# Antibody Recognition of Molybdopterin Converting Factor Subunit 1

An arginine projecting from a β-strand marks the site considered here on bacterial molybdopterin converting factor subunit 1, lying among hydrophobic side chains and near a run of acidic loop residues. The binder is an antibody Fv. All structures and binding effects are predicted by computation, and none has been measured.

Target sequence: MKTVTIRYFAVLRERRGLAVEQKTTSCETVRELVDTLIAEHRLGLPSALIRVAIDHEFVDPADPLQEGSELVLIPPVAGG

Starting design: VH: EVTLKESGPALVKPTQTLTLTCTFSGFSLSTSRVSAGWIRQPPGKALEWLANIYSKGGKNYNPSLKNRLTISKDTSKNQVVLTMTNMDPVDTATYYCARGLSSRNDVWGQGTMVTVSS VL: DIQMTQSPSSLSASVGDRVTITCLASEDIDAFLAWYQQKPGKAPKLLIYASIFLKSGVPSRFSGSGSGTDYTLTISSLQPEDFATYYCQQYNFFPLTFGGGTKVEIK

Predicted starting complex, target first:
Amino acid sequence: MKTVTIRYFAVLRERRGLAVEQKTTSCETVRELVDTLIAEHRLGLPSALIRVAIDHEFVDPADPLQEGSELVLIPPVAGG
Amino acid sequence: EVTLKESGPALVKPTQTLTLTCTFSGFSLSTSRVSAGWIRQPPGKALEWLANIYSKGGKNYNPSLKNRLTISKDTSKNQVVLTMTNMDPVDTATYYCARGLSSRNDVWGQGTMVTVSS
Amino acid sequence: DIQMTQSPSSLSASVGDRVTITCLASEDIDAFLAWYQQKPGKAPKLLIYASIFLKSGVPSRFSGSGSGTDYTLTISSLQPEDFATYYCQQYNFFPLTFGGGTKVEIK
């Protein structure tokens, strides 16, 4: 189990109803976590459209999830 | 246990170049998603961020000092190096290196005092 | 650059008191805010990140709150070991910037 911080932006923040939360999870990869969040909170976007940044760098969805990470979820920007 | 230790000269003359090395112990810079950075603190004053280097090699510098700073990483030595040119007495401070876990500094070195004086 | 204004610059309190320290950002930093504790002669130590989450091992008497530009560190029942200077830091925008510090003295 890992504890991570999740930051939601734009439409994801609106749909989740909060900007930041902490989650303890058994997910092993970034993709697994994002898929879980979409399903649990009905975020309404496929994970392929959501970019993830950690420490000011975009990450690969296959990257392992690391204890204590702050994951920034960035949806597509639709014309502003 | 993760520890960081700064090394470098305690005394530097004005106009000289300062080189500080931060050595990481208890984890590997090559296998973990962490950043590293340098922060200074003049005696009795607030903390000032200097530079960060990220796991993929990206770098950011404090723009007030950017032409004077170079940060680099040697993952084979588990070290991060800061070079600061044209030192002045106002640069007298304790210099800390720190590990960044997702942009926050979760582990700090003990600091090294650098005095700039003729 | 984002200016971080901490208040008060210093305070004195008794053991058991509730202590509140504030940090005002010149722009919305979206809870990308950390609090550090620094004891004399020592390096800073991370207490709180993302404005509200305690780093592992930090006593539960410490808490953070706030959003947008206004942030607060609270010590619910001050202990003798809490004598220190506290710094906020925003980490949303470069350059990363610290507040001026708040010195907490135990009466």

Numbering is sequential along each chain. Initially, the light chain surrounds this arginine, target Arg7, while the heavy chain engages the target from Ile54 to Glu70. Each step modifies the running best and is compared with it.

## 1. Heavy-chain Lys56→Pro, light-chain Phe53→Tyr

Heavy-chain Lys56→Pro with light-chain Phe53→Tyr is predicted to be strongly deleterious. The lysine rests against target Glu57 and hydrogen-bonds to the Phe58 backbone, while the phenylalanine covers target Thr5 and Val20 to Gln22. The variant cannot be placed reliably. Proline may distort CDR-H2, or the added hydroxyl may fit poorly against the strands.

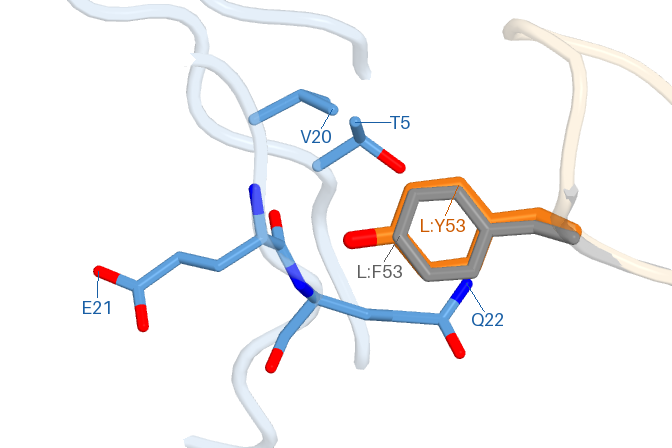
Light-chain Phe53→Tyr, overlaid on the earlier pose, with the old side chain gray, the new one orange and target Thr5, Val20, Glu21 and Gln22 blue. Here and below, any dashes link polar atoms that lie close in one sampled model; the description keeps to bonds found in a majority of the models.

## 2. Heavy-chain Tyr54→Leu and Asp106→Asn

With heavy-chain Tyr54→Leu and Asp106→Asn, the design comes out ahead in the prediction and becomes the running best. Leucine keeps the tyrosine's contact with target Glu57 but not Asp55, and position 106 has no stable contact either way. Backbone hydrogen bonds appear from heavy-chain Thr31, Ser35 and Ser55, while heavy-chain Leu101 and Ser102 disengage. The smaller side chain may let the loops settle, or removing a negative charge may suit this acidic surface.

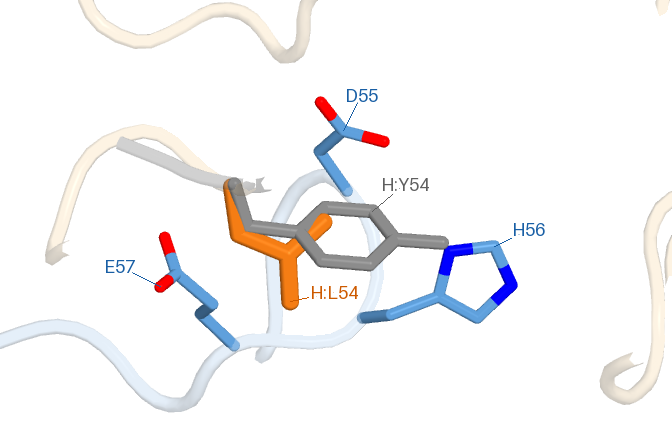
Heavy-chain Tyr54→Leu beside target Asp55, His56 and Glu57.

## 3. Heavy-chain Leu54→Ser, light-chain Phe32→Gln

The predicted effect of heavy-chain Leu54→Ser and light-chain Phe32→Gln is strongly negative. In the running best, the leucine meets target Glu57 and the phenylalanine lies against target Arg7, Phe9 and Val72. No dependable pose emerges for the variant, plausibly because both polar replacements sacrifice hydrophobic packing.

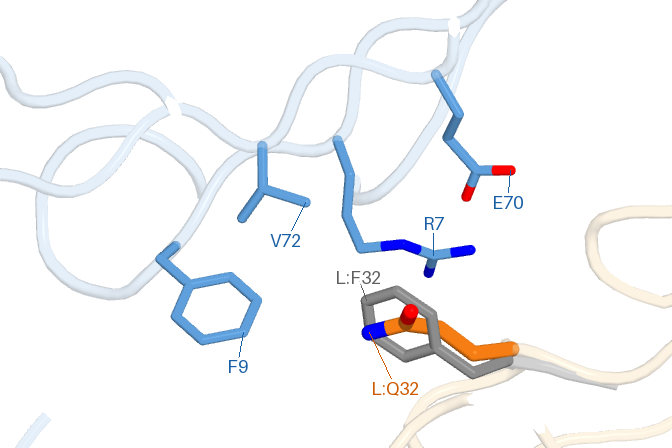
Light-chain Phe32→Gln with target Arg7, Phe9, Glu70 and Val72.

## 4. Heavy-chain Ser35→Ala, light-chain Phe53→Leu

Heavy-chain Ser35→Ala together with light-chain Phe53→Leu is expected to reduce affinity. Alanine loses the serine's hydrogen bonds to target Asp55, and leucine retains only target Thr5 from the patch beneath the ring. New contacts, including those of light-chain Tyr49 with target Thr5, apparently fail to compensate.

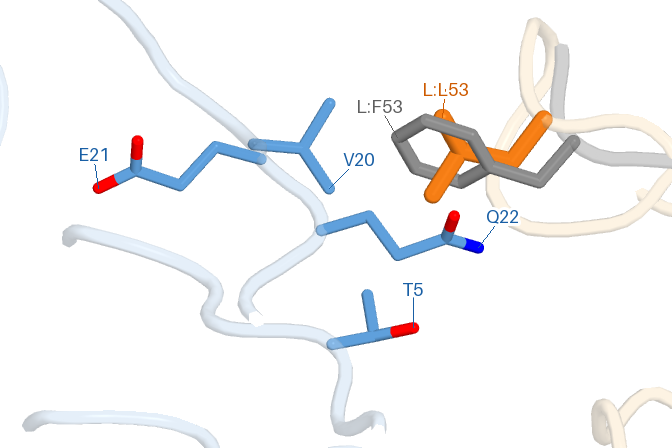
Light-chain Phe53→Leu against target Thr5, Val20, Glu21 and Gln22.

## 5. Heavy-chain Arg33→Tyr and Ser55→Trp

Introducing heavy-chain Arg33→Tyr and Ser55→Trp is predicted to diminish binding greatly. Tyrosine preserves contact with target Ile54 and trades a hydrogen bond to Gln66 for one to the Pro64 backbone. Tryptophan lies against target Glu57 and Val59 but forfeits the serine's hydrogen bonds to Glu57. Heavy-chain Thr31 and Ser35 also lose backbone bonds, suggesting that the added bulk disturbs the polar network.

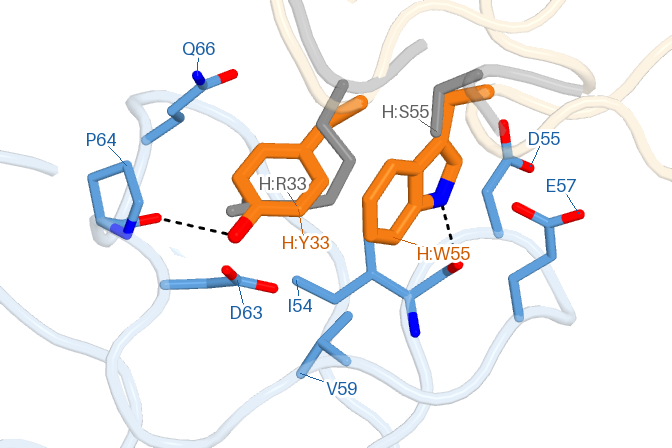
Heavy-chain Arg33→Tyr and Ser55→Trp with target Ile54, Glu57, Val59, Pro64 and Gln66.

## 6. Heavy-chain Ser32→Thr and Leu54→Gly

The variant bearing heavy-chain Ser32→Thr and Leu54→Gly comes out far behind in the prediction. Threonine, like serine, only grazes target Gln66, whereas glycine gives up the leucine's packing against target Glu57. Hydrogen bonds from heavy-chain Thr31, Ser35 and Lys56 disappear too, perhaps because glycine loosens CDR-H2 and its surroundings.

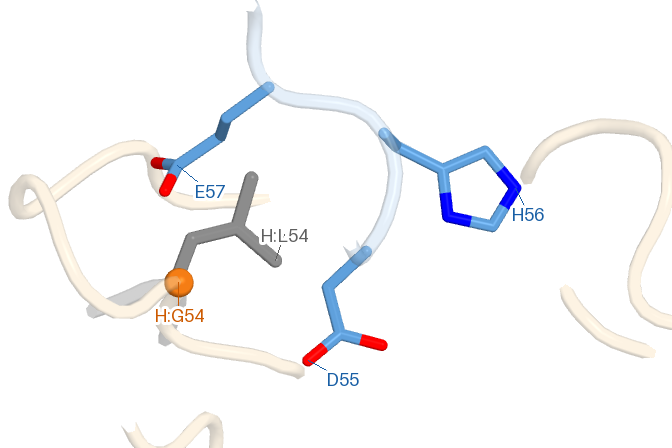
Heavy-chain Leu54→Gly near target Asp55, His56 and Glu57.

## 7. Heavy-chain Arg33→Trp, light-chain Tyr91→His

Heavy-chain Arg33→Trp paired with light-chain Tyr91→His is expected to reduce affinity sharply. The arginine contacts target Ile54 and Gln66, and the tyrosine hydrogen-bonds to both target Arg7 and Glu70. Histidine may be too short to bridge that pair, and tryptophan awkward against the loop, but the variant's pose is too uncertain to tell.

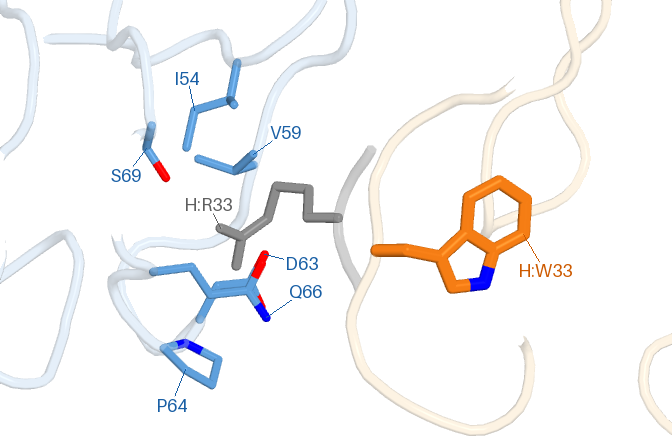
Heavy-chain Arg33→Trp, overlaid on the earlier pose, near target Ile54, Val59, Asp63 and Gln66.

## 8. Heavy-chain Val34→Lys and Ser35→Tyr

For heavy-chain Val34→Lys and Ser35→Tyr, the predicted effect is large and negative. The valine merely brushes target Asp55, to which the serine hydrogen-bonds. Although lysine might seem to complement this acid, no reliable complex is obtained. A tyrosine may simply not fit the space occupied by serine.

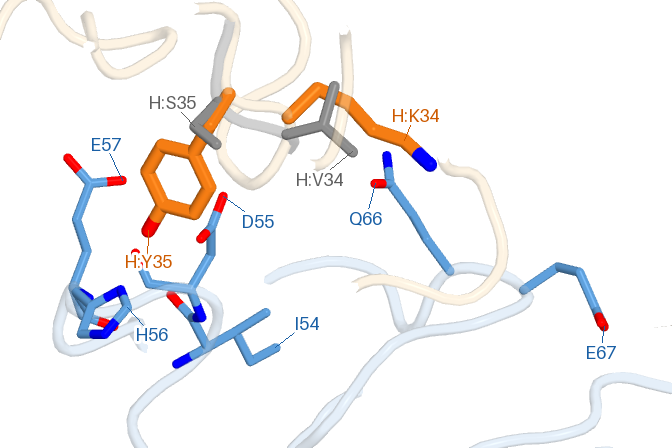
Heavy-chain Val34→Lys and Ser35→Tyr, overlaid on the earlier pose, beside target Ile54, Asp55 and His56.

## 9. Heavy-chain Gly57→Leu, light-chain Phe32→Asn

Combining heavy-chain Gly57→Leu with light-chain Phe32→Asn is predicted to be highly deleterious. The glycine scarcely meets target Glu57, but the phenylalanine covers target Arg7, Phe9 and Val72. As in step 3, a polar replacement for this ring accompanies an unresolved pose. Lost packing is a likely cause, although leucine could also strain CDR-H2.

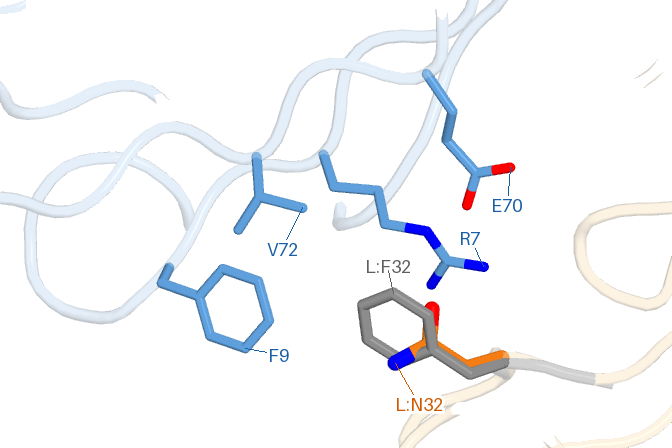
Light-chain Phe32→Asn, overlaid on the earlier pose, with target Arg7, Phe9, Glu70 and Val72.

## 10. Light-chain Asp30→Leu and Phe94→Thr

Light-chain Asp30→Leu plus Phe94→Thr is predicted to diminish binding. Leucine keeps the backbone hydrogen bond to target Arg7 and reaches Phe9, but cannot form the aspartate's salt bridge with target Arg13. Threonine loses the ring's contact with target His56. Either loss could outweigh the new backbone bond from light-chain Asn92 to that histidine.

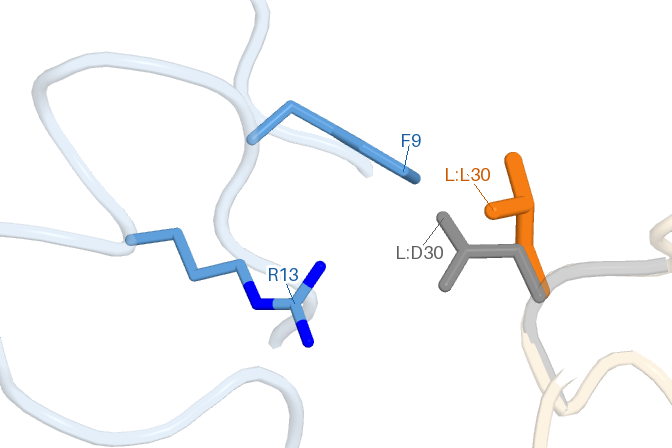
Light-chain Asp30→Leu beside target Phe9 and Arg13.

## 11. Heavy-chain Ser32→Thr, light-chain Ser51→Ala

The predicted effect of heavy-chain Ser32→Thr with light-chain Ser51→Ala is positive, and both are carried forward. The contacts do not explain the gain: threonine still only skims target Gln66, light-chain position 51 remains unengaged, and heavy-chain Thr31 loses a hydrogen bond. Since the same threonine appears in step 6, glycine is the likelier source of that earlier penalty.

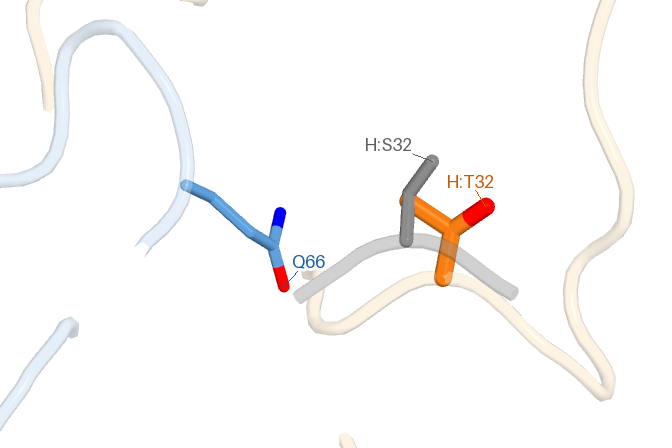
Heavy-chain Ser32→Thr next to target Gln66.

## 12. Heavy-chain Ser35→Arg, light-chain Ala50→Tyr

With heavy-chain Ser35→Arg and light-chain Ala50→Tyr, the design comes out far behind in the prediction. The serine hydrogen-bonds to target Asp55, and the alanine sits just within reach of target Arg7 and Glu70. The variant has no trustworthy pose. As in step 8, crowding may override any benefit from complementary charge.

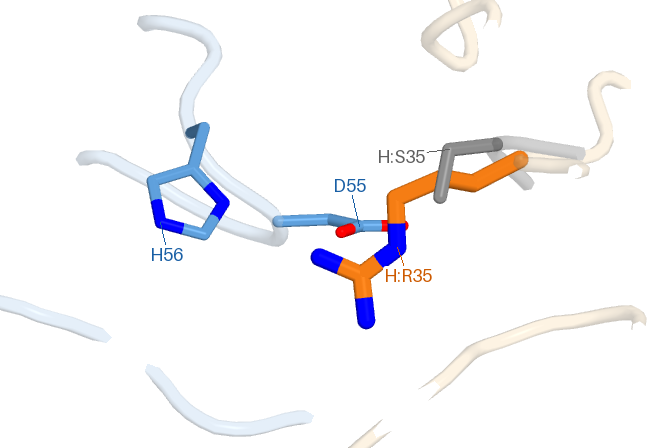
Heavy-chain Ser35→Arg, overlaid on the earlier pose, near target Asp55 and His56.

## 13. Heavy-chain Arg33→Asn and Asn105→Arg

The exchange of heavy-chain Arg33→Asn and Asn105→Arg is predicted to be neutral, leaving the running best unchanged. Asparagine maintains packing against target Ile54 and Val59 and replaces the salt bridge to Asp63 with a hydrogen bond. The new arginine loses a bond to the target Glu67 backbone but bonds to Gln66 and lies along Glu67 and Gly68. Net charge is conserved, and the gains and losses may cancel.

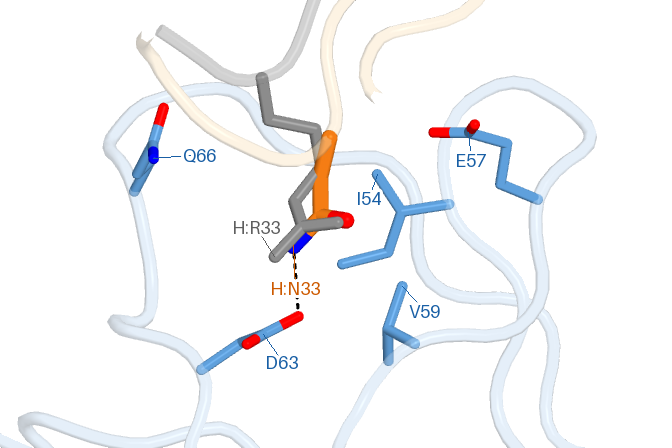
Heavy-chain Arg33→Asn among target Ile54, Val59, Asp63 and Gln66.

## 14. Heavy-chain Ser55→Trp and Gly100→Pro

Heavy-chain Ser55→Trp with Gly100→Pro is expected to reduce affinity. The contacts offer no explanation, since position 55 keeps its backbone hydrogen bond to target Glu57 and position 100 has no persistent target partner before or after. Unproductive bulk or an altered CDR-H3 conformation could be responsible.

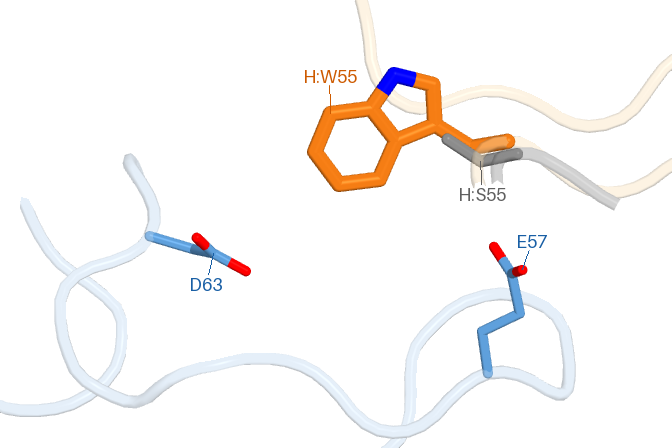
Heavy-chain Ser55→Trp with target Glu57 and Asp63.

## 15. Heavy-chain Ser102→Phe, light-chain Asn92→Leu

Pairing heavy-chain Ser102→Phe with light-chain Asn92→Leu is predicted to boost binding, and both join the running best. Where serine makes no lasting contact, phenylalanine lies against target Asp55 and His56. Leucine, like the asparagine, only brushes target His56. The new aromatic packing plausibly outweighs the loss of the heavy-chain Ser35 hydrogen bonds to target Asp55, although neither substitution is tested alone.

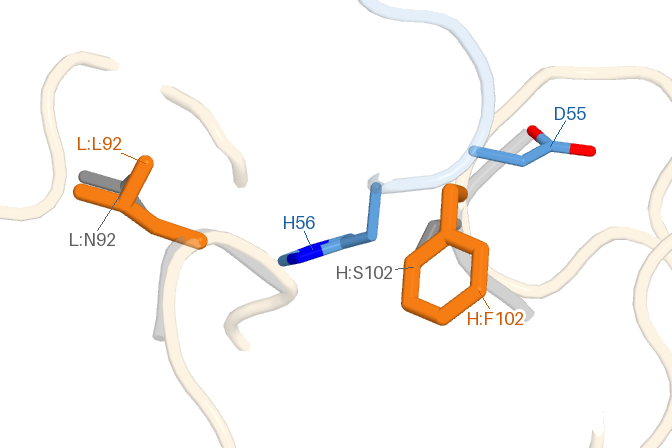
Heavy-chain Ser102→Phe and light-chain Asn92→Leu beside target Asp55 and His56.

## 16. Heavy-chain Leu54→Tyr, light-chain Asp30→Phe

Heavy-chain Leu54→Tyr alongside light-chain Asp30→Phe is predicted to be severely deleterious. The antibody adopts a different pose, with tyrosine abandoning the leucine's contacts at target His56 and Glu57. Phenylalanine meets target Phe9 and His56, but the aspartate's links to target Arg7 and Arg13 are gone. Because the starting design accommodates this tyrosine, suspicion falls more on the light-chain substitution.

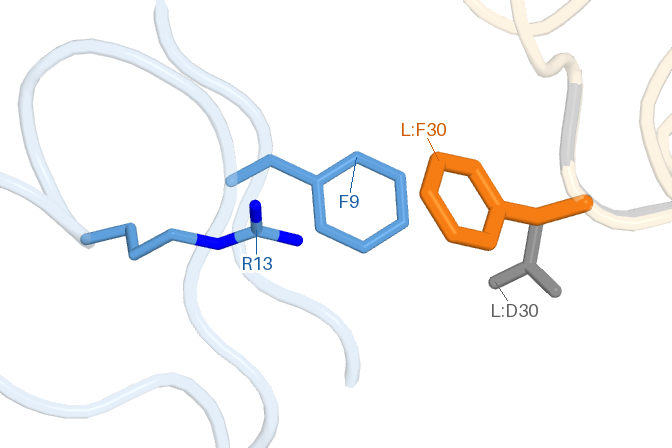
Light-chain Asp30→Phe near target Phe9 and Arg13, with the earlier binder overlaid on the variant's pose.

## 17. Heavy-chain Lys56→Tyr, light-chain Asp30→Trp

The predicted effect of heavy-chain Lys56→Tyr and light-chain Asp30→Trp is strongly negative. Tyrosine keeps none of the lysine's contacts with target Glu57 and Phe58. Tryptophan rests on target Phe9 without the aspartate's bonds to Arg7 and Arg13. Aromatic surface appears a poor exchange for these charge-matched interactions.

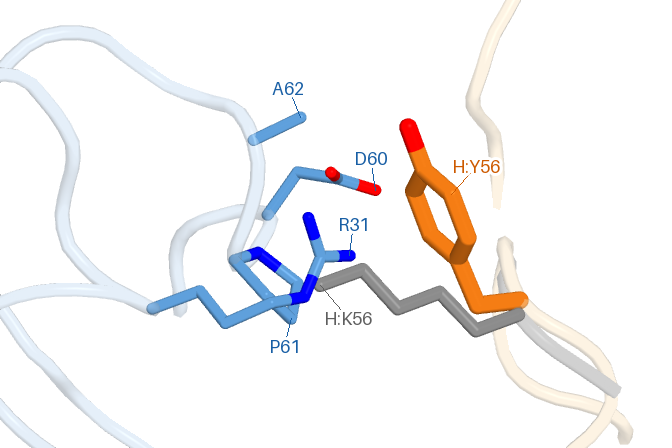
Heavy-chain Lys56→Tyr with target Arg31, Asp60, Pro61 and Ala62, the earlier binder overlaid on the variant's pose.

## 18. Heavy-chain Arg33→Tyr, light-chain Phe32→Glu

Heavy-chain Arg33→Tyr combined with light-chain Phe32→Glu is expected to reduce affinity greatly. Tyrosine retains packing against target Ile54 and Val59, but a hydrogen bond replaces the salt bridge to Asp63. Glutamate gains a salt bridge with target Arg7, yet leaves Phe9 and Val72 and approaches the like charge of Glu70. Light-chain Tyr91 also loses its bond to target Arg7. These costs seem to outweigh both the new bridge and the hydrogen bonds regained by heavy-chain Ser35 and Ser55.

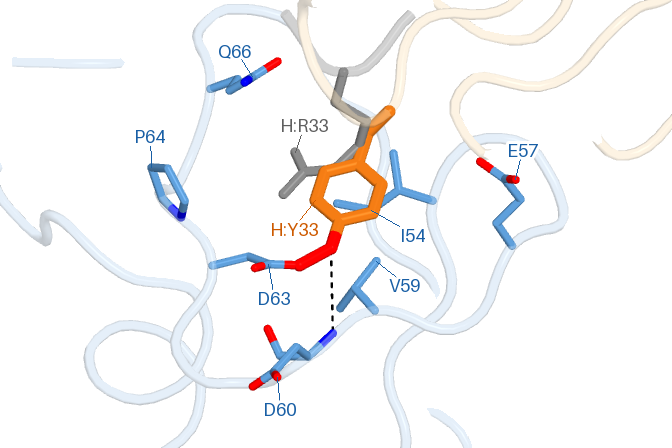
Heavy-chain Arg33→Tyr among target Ile54, Val59, Asp60 and Asp63.

## The preferred design and the requirements of the site

The design from step 15 is the best overall and comes out far ahead of the start in the prediction, with a confidently modelled interface. It carries heavy-chain Ser32→Thr, Tyr54→Leu, Ser102→Phe and Asp106→Asn, and light-chain Ser51→Ala and Asn92→Leu.

Final design: VH: EVTLKESGPALVKPTQTLTLTCTFSGFSLSTTRVSAGWIRQPPGKALEWLANILSKGGKNYNPSLKNRLTISKDTSKNQVVLTMTNMDPVDTATYYCARGLFSRNNVWGQGTMVTVSS VL: DIQMTQSPSSLSASVGDRVTITCLASEDIDAFLAWYQQKPGKAPKLLIYAAIFLKSGVPSRFSGSGSGTDYTLTISSLQPEDFATYYCQQYLFFPLTFGGGTKVEIK

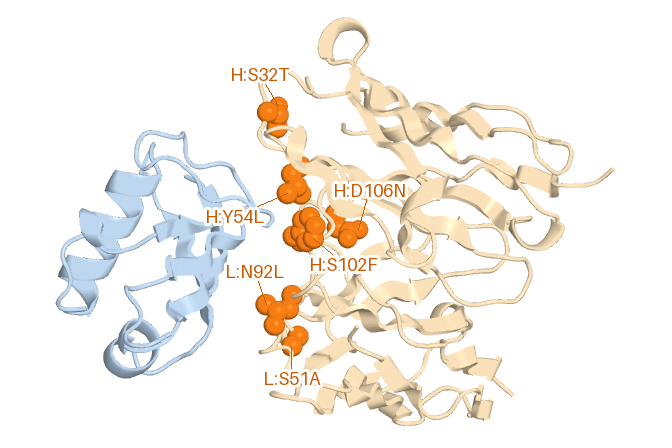
The final complex, with the target pale blue, the binder pale orange and side chains that differ from the start as orange spheres.

Because substitutions come in pairs, preferences at single positions remain inferences. On the target's strands, the predictions favor light-chain aromatics: Phe32 over target Arg7, Phe9 and Val72, Tyr91 bridging target Arg7 and Glu70, and Phe53 along target Val20 to Gln22. Light-chain Asp30, paired with target Arg13, is preferred to hydrophobic alternatives.

Along the acidic loops, they favor hydrophobic cover for target Asp55 to Glu57, supplied by heavy-chain Leu54 and Phe102 and light-chain Phe94, together with hydrogen bonding from heavy-chain Lys56. Heavy-chain position 33 suits a residue that both packs and bonds to target Asp63, either arginine or, alongside heavy-chain Arg105, asparagine.

The predictions argue against aromatics at heavy-chain 33, bulk at heavy-chain 35 and 55, very small residues at heavy-chain 54, and polar or acidic replacements for light-chain Phe32, even where these offer a new salt bridge.